The target was the ferredoxin subunit of a non-heme iron oxygenase from Pseudomonadota: MEKDDLSPEWHDVASRDQLDPDFPVGVEVNGQNVGLYLQDDQVHALEDICPHAYALLSQGFQENGQIECPLHAARFDIATGKCLNEIGQHDIRCFPVRVQDGRVQIRIPIKVEAASS

The starting design was a 91-residue helical minibinder: SPKARQIVEEFRLIMRKLFKGAVSEEEVDRIVDEAAREGGGDFDLLYRKHEEAIYEALRAGASKLSPDRARRIKERAFLLLGKLFIDLLNQ

Predicted complex (target, then binder):
């Protein structure tokens, strides 16, 4: 069972109404940085820290189903987290997401150690 | 200096993307080029001229931006400007 280290808890992190395809939303839940993206009336949740550089992907530029890091143009597929160019170094993680009663909810990894980084 | 030119080029790309649809790329380029000329190689002045460029672009796009979107663009532009300078000066 290599499924996940995800907490069974759904965290309420944003209003559906604050999501805008032109402005992804970054949140931090229990030390996990998560970017929220609206595309084709669906919400996606991905790791927010860009692997290449100190930057948050949600502060970058969403276009054509891709998110581009604001500083060094690393690009990732929003639906899959797949790295689309070598600048990004590796794929990023997608998190389960749902919209319930107008609220965006996500599941994140279980935090084992408090201040590891 | 090479770092100043890199800052100007990355800032140009950021501004073009942030103001897409509200300010033409030609007008954004004109605003950024003027800030670069006025700042030259002085990083403090260059930073201040880039701040002025953000305000100028916001004014240029005011007729096409709601107050809420203008505020979000402003916040993002200043955040990324600061990160850009920190990133390049720490190299």
């Amino acid at each position: 069972m290599e499924k996940d280290d995800l907490s069974p808890e759904w965290h309420d992190v944003a209003s559906r109404d604050q999501l805008d395809p032109d402005f992804p939303v970054g949140v931090e839940v229990n030390g996990q940085n998560v970017g929220l993206y609206l595309q084709d009336d669906q919400v996606h949740a991905l790791e927010d820290i860009c692997p290449h550089a100190y930057a948050l992907l949600s502060q970058g530029f969403q276009e054509n189903g891709q998110i581009e890091c604001p500083l060094h143009a690393a690009r990732f597929d929003i639906a899959t987290g797949k790295c689309l160019n070598e600048i990004g170094q590796h794929d990023i993680r997608c998190f389960p997401v749902r919209v319930q009663d107008g609220r965006v909810q996500i599941r994140i990894p279980i935090k084992v150690e408090a201040a590891s980084s | 200096s090479p770092k100043a030119r890199q800052i100007v080029e990355e800032f140009r790309l950021i501004m073009r993307k942030l103001f897409k649809g509200a300010v033409s790329e030609e007008e954004v380029d004109r605003i950024v080029d003027e800030a670069a000329r006025e700042g030259g190689g002085d990083f403090d002045l260059l930073y201040r001229k880039h701040e002025e460029a953000i305000y100028e672009a916001l004014r240029a796009g005011a007729s096409k931006l709601s107050p809420d979107r203008a505020r979000r663009i402003k916040e993002r532009a200043f955040l990324l400007l600061g990160k850009l300078f920190i990133d390049l000066l720490n190299q």

The site combined a short target helix carrying S58 and Q59, strand residues F61, E63 and E68, and loops that included D20 to P24 and P70 to H72. Binder helix 1 lay against target F61, with lysines in and just beyond it reaching the nearby glutamates. Binder helix 4 ran from target D22 and F23, past Q59 and P70, to H72. All structures and binding outcomes described here were predicted by computation, and none was measured. Each trial was compared with the baseline, the best design up to that point.

## Trial 1: R69F

According to the prediction, R69F made the binder worse at holding the target. In helix 4, R69 had rested against target D22 and F23 and formed a salt bridge with D22. The variant could not be placed reliably on the target, perhaps because an uncharged ring cannot replace that charge pair. R69 was retained.

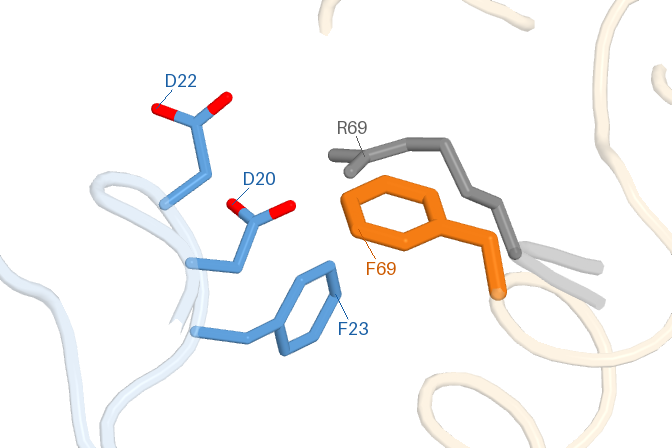
R69F is shown with the old side chain in gray, the new one in orange, and target D20, D22 and F23 in blue. Each close-up shows one of several predicted models, with close polar atoms joined by dashes; only those that persist from model to model count as bonds in the text.

## Trial 2: L80G

Once L80G was made, the modelled interaction with the target was undermined. L80, further along helix 4, had packed against target P70, whereas the glycine variant had no dependable pose. Glycine removes the nonpolar side chain and tends to loosen helices, either of which could have contributed. The swap was dropped.

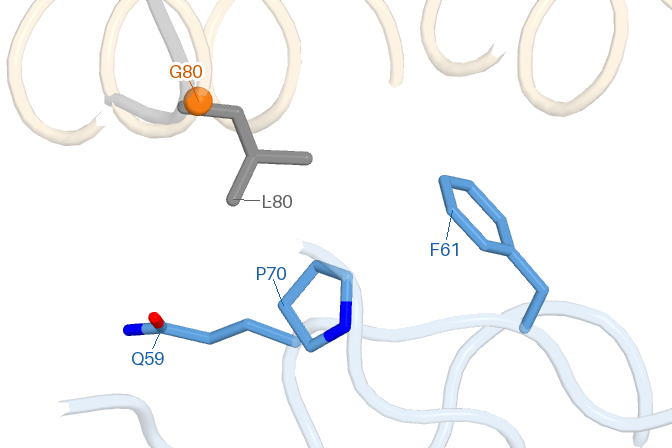
L80G is laid onto the baseline pose beside target Q59, F61 and P70.

## Trial 3: E10I

E10I was worth a look, because it improved predicted binding. In helix 1, E10 had only grazed target L71 and H72. Isoleucine kept a light touch on L71, while binder D87 gained packing against target Y54. A nonpolar side chain plausibly suited the neighbouring leucine better than a carboxylate, although such faint contact explained little. E10I entered the baseline.

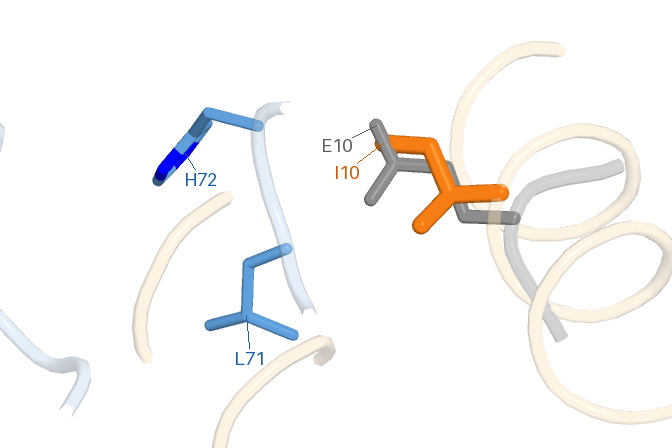
E10I is shown with target L71 and H72.

## Trial 4: R72K

R72K was predicted to make the binder better at holding the target. R72, in helix 4, had packed against target F23 and paired with target D20. Lysine kept the packing, while the salt bridge to D20 passed to binder R69, and binder D87 lost its contact with target Y54. The smaller cation may have fitted this acidic loop more easily, but the contacts showed no clear net gain. The swap was carried forward.

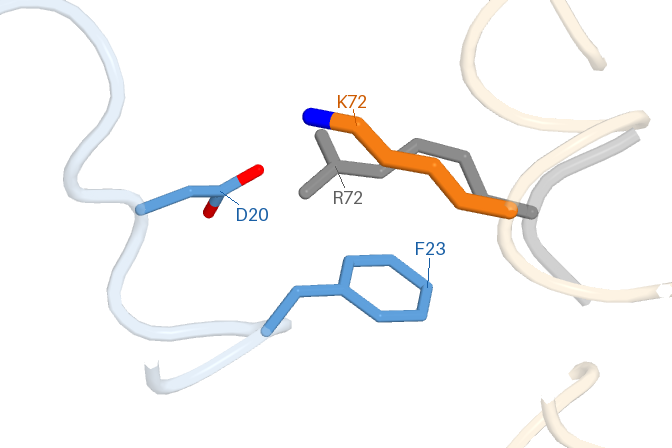
R72K is shown with target D20 and F23.

## Trial 5: R76T

With R76T in place, the computed interaction was severely undermined. From the middle of helix 4, R76 had lain against target Q59 and hydrogen-bonded to its backbone. No trustworthy arrangement emerged for the variant. Threonine was probably too short to reach that backbone, and the baseline kept arginine.

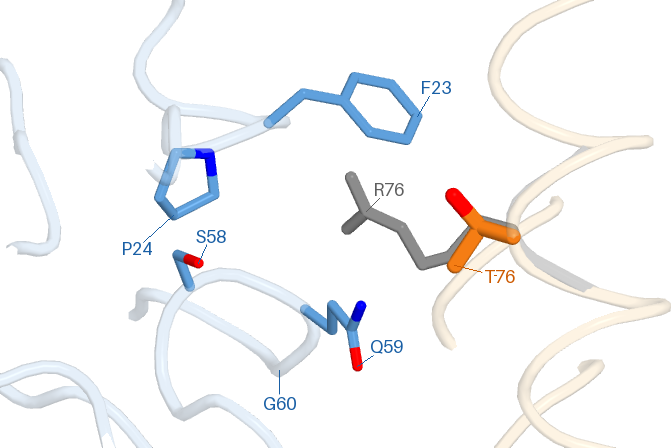
R76T is shown with target F23, P24, S58, Q59 and G60.

## Trial 6: I14F

I14F merited attention, because it greatly impaired predicted binding. I14, in helix 1, had packed against target F61. Phenylalanine touched both F61 and target P70, and binder R76 gained a hydrogen bond to the backbone of target S58. These added contacts did not explain the loss, though the larger ring may have crowded the interface. I14 stayed.

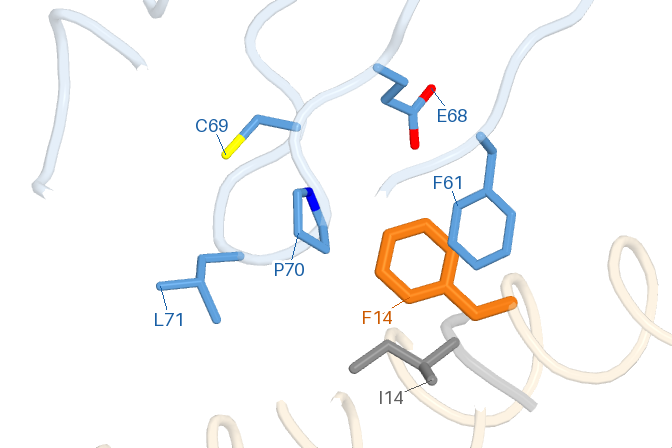
I14F is shown with target F61, E68, C69, P70 and L71.

## Trial 7: R76A

According to the prediction, R76A made the binder far worse at holding the target. Arginine's contacts with target Q59 gave way to an uncertain placement. Because alanine favors helices, the missing side chain was a likelier cause than a weakened helix. The baseline was unchanged.

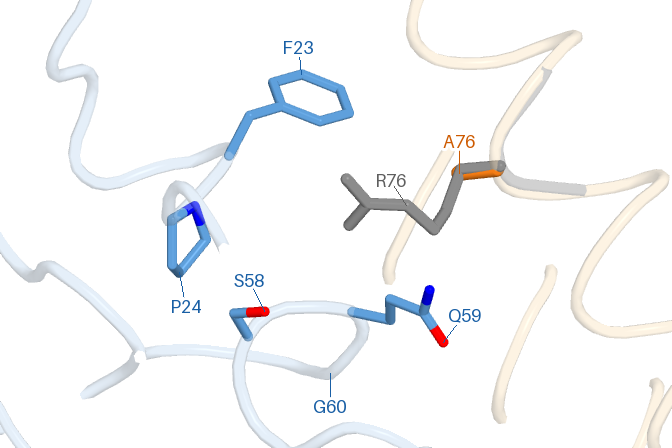
R76A is laid onto the baseline pose beside target F23, P24, S58, Q59 and G60.

## Trial 8: L80M

Once L80M was made, the predicted interaction was much weaker. Leucine had sat against target P70, but the methionine variant found no convincing pose. Methionine is also nonpolar, yet longer and more flexible, which suggested that shape mattered here as well as hydrophobicity. Leucine was kept.

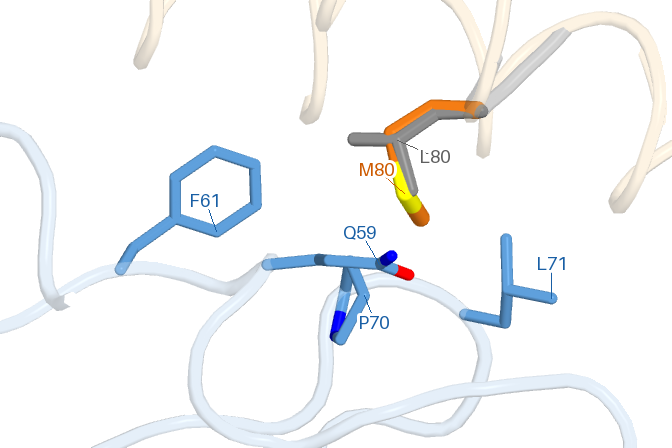
L80M is laid onto the baseline pose beside target Q59, F61, P70 and L71.

## Trial 9: R76G

R76G was of interest, because it sharply impaired modelled binding. Glycine had no side chain to replace arginine's packing and hydrogen bond at target Q59, and the binder's position was left unresolved. Added flexibility in helix 4 may have compounded the loss. The swap was set aside.

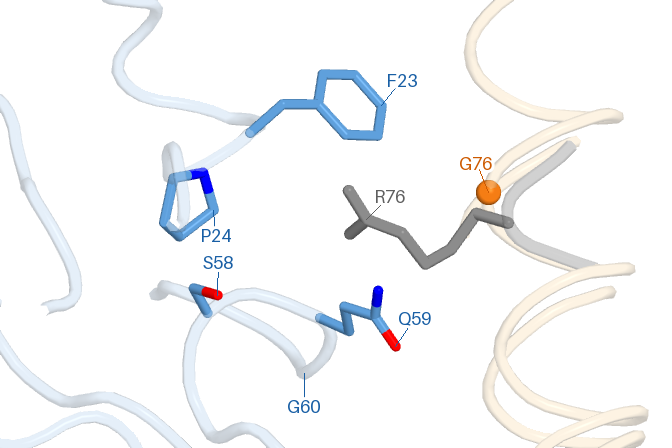
R76G is shown with target F23, P24, S58, Q59 and G60.

## Trial 10: R76Y

R76Y was predicted to leave the binder much less able to hold the target. Tyrosine is large and can donate a hydrogen bond, yet it gave no reliable complex. Its rigid, neutral ring presumably could not follow arginine's path to the backbone of target Q59. R76 remained.

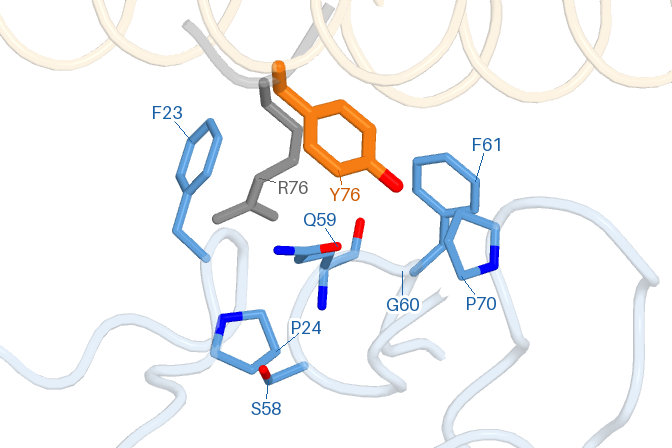
R76Y is laid onto the baseline pose beside target F23, P24, S58 to F61, and P70.

## Trial 11: L13H and K83A

Once L13H and K83A were made together, the modelled interaction was greatly strengthened. In helix 1, L13 had made no consistent target contact, whereas histidine hydrogen-bonded to target E68. In helix 4, K83 had brushed target L56, Q59 and L71, and alanine brushed only L71. The gain could have come from the new polar bond, from removing a charge beside nonpolar residues, or from both. Neither swap was tested alone, and both joined the baseline.

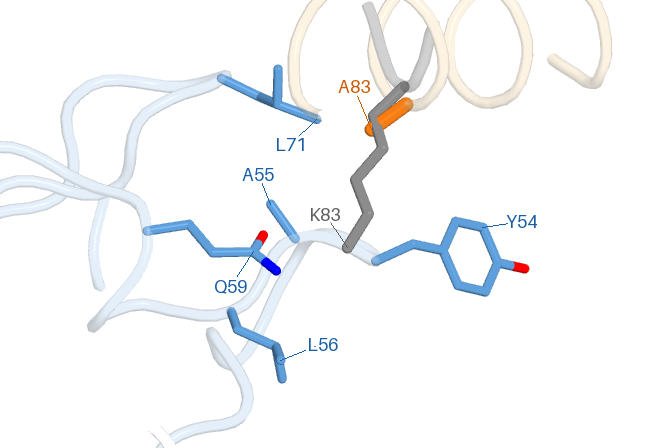
K83A is shown with target Y54, A55, L56, Q59 and L71.

## Trial 12: R76A

According to the prediction, R76A made the updated baseline far worse at holding the target. R76 had by now been bonded to the backbone of both target S58 and Q59, while still packing on Q59. Alanine again left the pose in doubt, so the swaps at binder positions 13 and 83 apparently could not compensate. Arginine was retained.

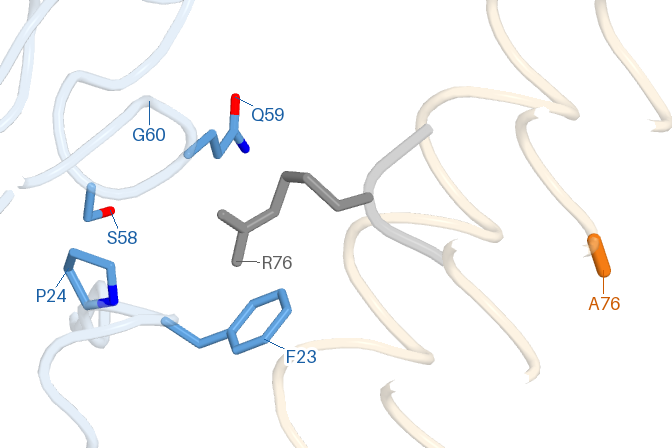
R76A is laid onto the baseline pose near target F23, P24, S58, Q59 and G60.

## Trial 13: R76Q

R76Q deserved a look, because it impaired predicted binding. Glutamine hydrogen-bonded to the backbone of target Q59 and G60, but lost arginine's bond to target S58 and its packing on Q59. The penalty was milder than for the other replacements here, consistent with a preference for a long, flexible hydrogen-bond donor that glutamine partly met. The baseline stood.

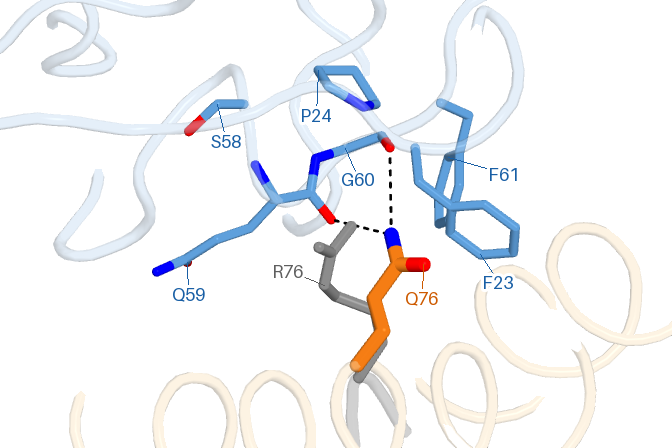
R76Q is shown with target F23, P24, S58, Q59, G60 and F61.

## Trial 14: L80F

With L80F in place, the computed interaction was badly undermined. In this baseline, L80 had packed against both target F61 and P70. The variant had no well-defined pose, possibly because a broad, flat ring did not fit the space that leucine filled. The swap was not kept.

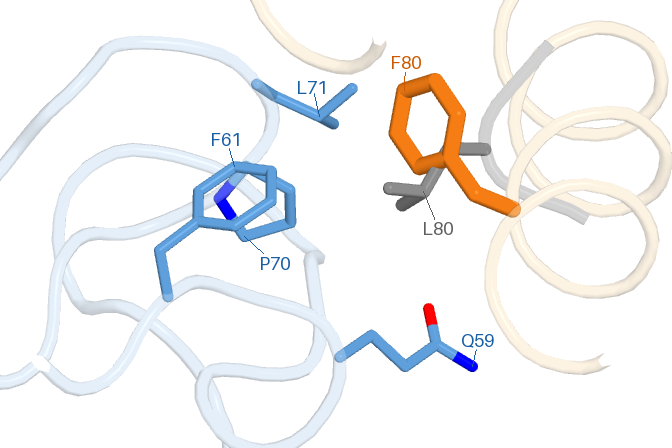
L80F is shown with target Q59, F61, P70 and L71.

## Trial 15: Y55N

According to the prediction, Y55N made the binder no better or worse at holding the target. Neither side chain at this helix 3 position made lasting contact with the target, which probably explained the indifference. The baseline kept tyrosine.

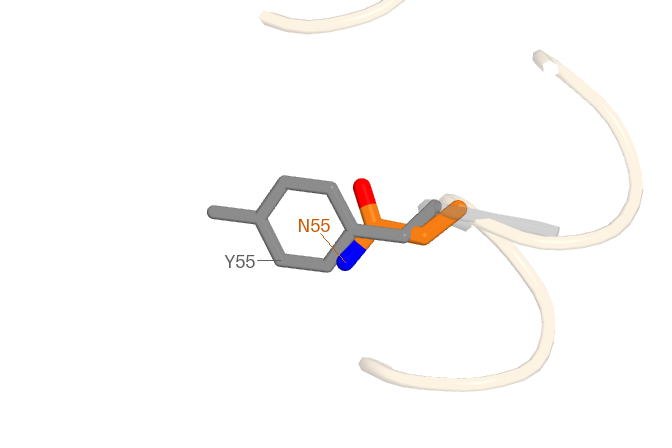
Y55N is shown with no target residue close enough to be drawn.

## Trial 16: L80W

L80W was worth examining, because it strongly impaired predicted binding. Where leucine had touched target F61 and P70, tryptophan spread over target A55, Q59, C69, P70 and L71 and hydrogen-bonded to the Q59 backbone. Binder I14 also reached target P70, and binder R76 gained packing on target F23 and a bond to the target P24 backbone.

However, position 80 no longer touched target F61, binder K20 lost its salt bridge with target E63, and binder R69 stopped packing on target D22. The bulky ring may have shifted the interface into a poorer fit despite the new contacts. L80 stayed.

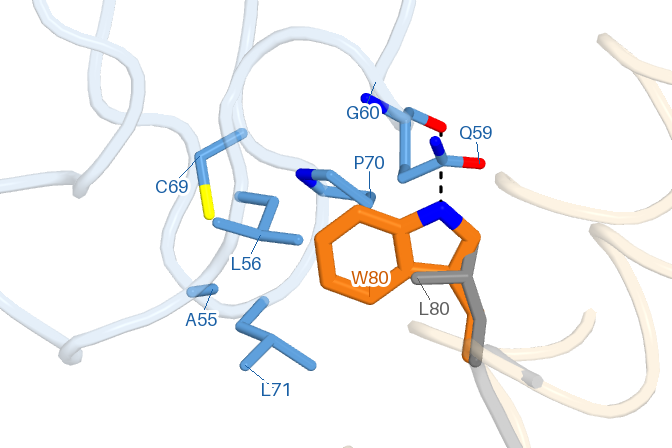
L80W is shown with target A55, L56, Q59, G60, C69, P70 and L71.

## Trial 17: I73P

Once I73P was made, the predicted interaction was severely weakened. I73 had packed against target F23, and the variant could not be positioned with confidence. Proline lacks the backbone NH that a helix uses for hydrogen bonding, so it probably distorted helix 4. The swap was rejected.

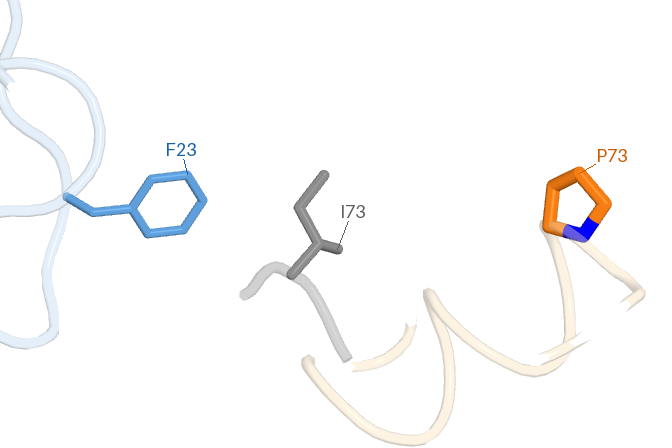
I73P is laid onto the baseline pose beside target F23.

## The resulting design

The overall best design carried E10I, L13H, R72K and K83A, and was predicted to bind far better than the start.

Its sequence was: SPKARQIVEIFRHIMRKLFKGAVSEEEVDRIVDEAAREGGGDFDLLYRKHEEAIYEALRAGASKLSPDRARKIKERAFLLLGALFIDLLNQ

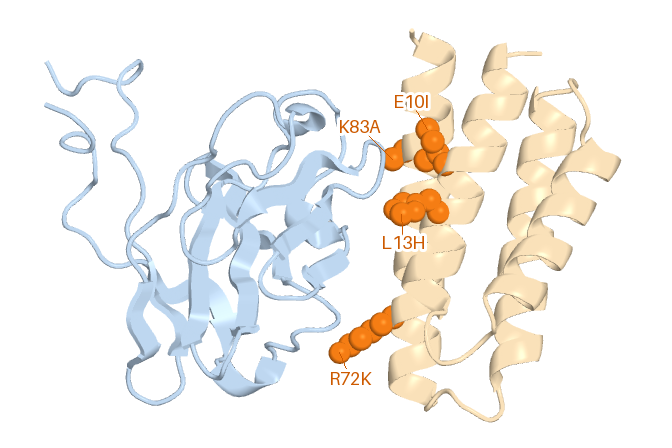
The final complex is shown with the target in pale blue, the binder in pale orange, and side chains that differ from the start as orange spheres.

The predictions favored an unbroken helix 4 with arginine at binder position 76, reaching the backbone of target S58 and Q59, and leucine at 80, fitted against target F61 and P70. Toward one end, they favored binder R69 and K72 opposite target D22 and D20, with binder I73 on target F23. Binder L79 on target Q59, and binder L84 and D87 at the target L71 and H72 loop, completed this face but were never varied.

On helix 1, the favored design placed aliphatic side chains on nonpolar patches, with binder I10 on target L71 and binder I14 and L18 on target F61. Binder K17 and the loop residue K20 paired with target E63. A histidine at binder position 13, bonded to target E68, was favored in combination with a small alanine at 83.

The predictions argued against aromatic rings at binder positions 14, 69, 76 and 80, shorter side chains at 76, glycine or methionine at 80, and proline at 73. At the centre of this site, they favored side chains of matching reach and shape over larger ones that simply touched more of the target.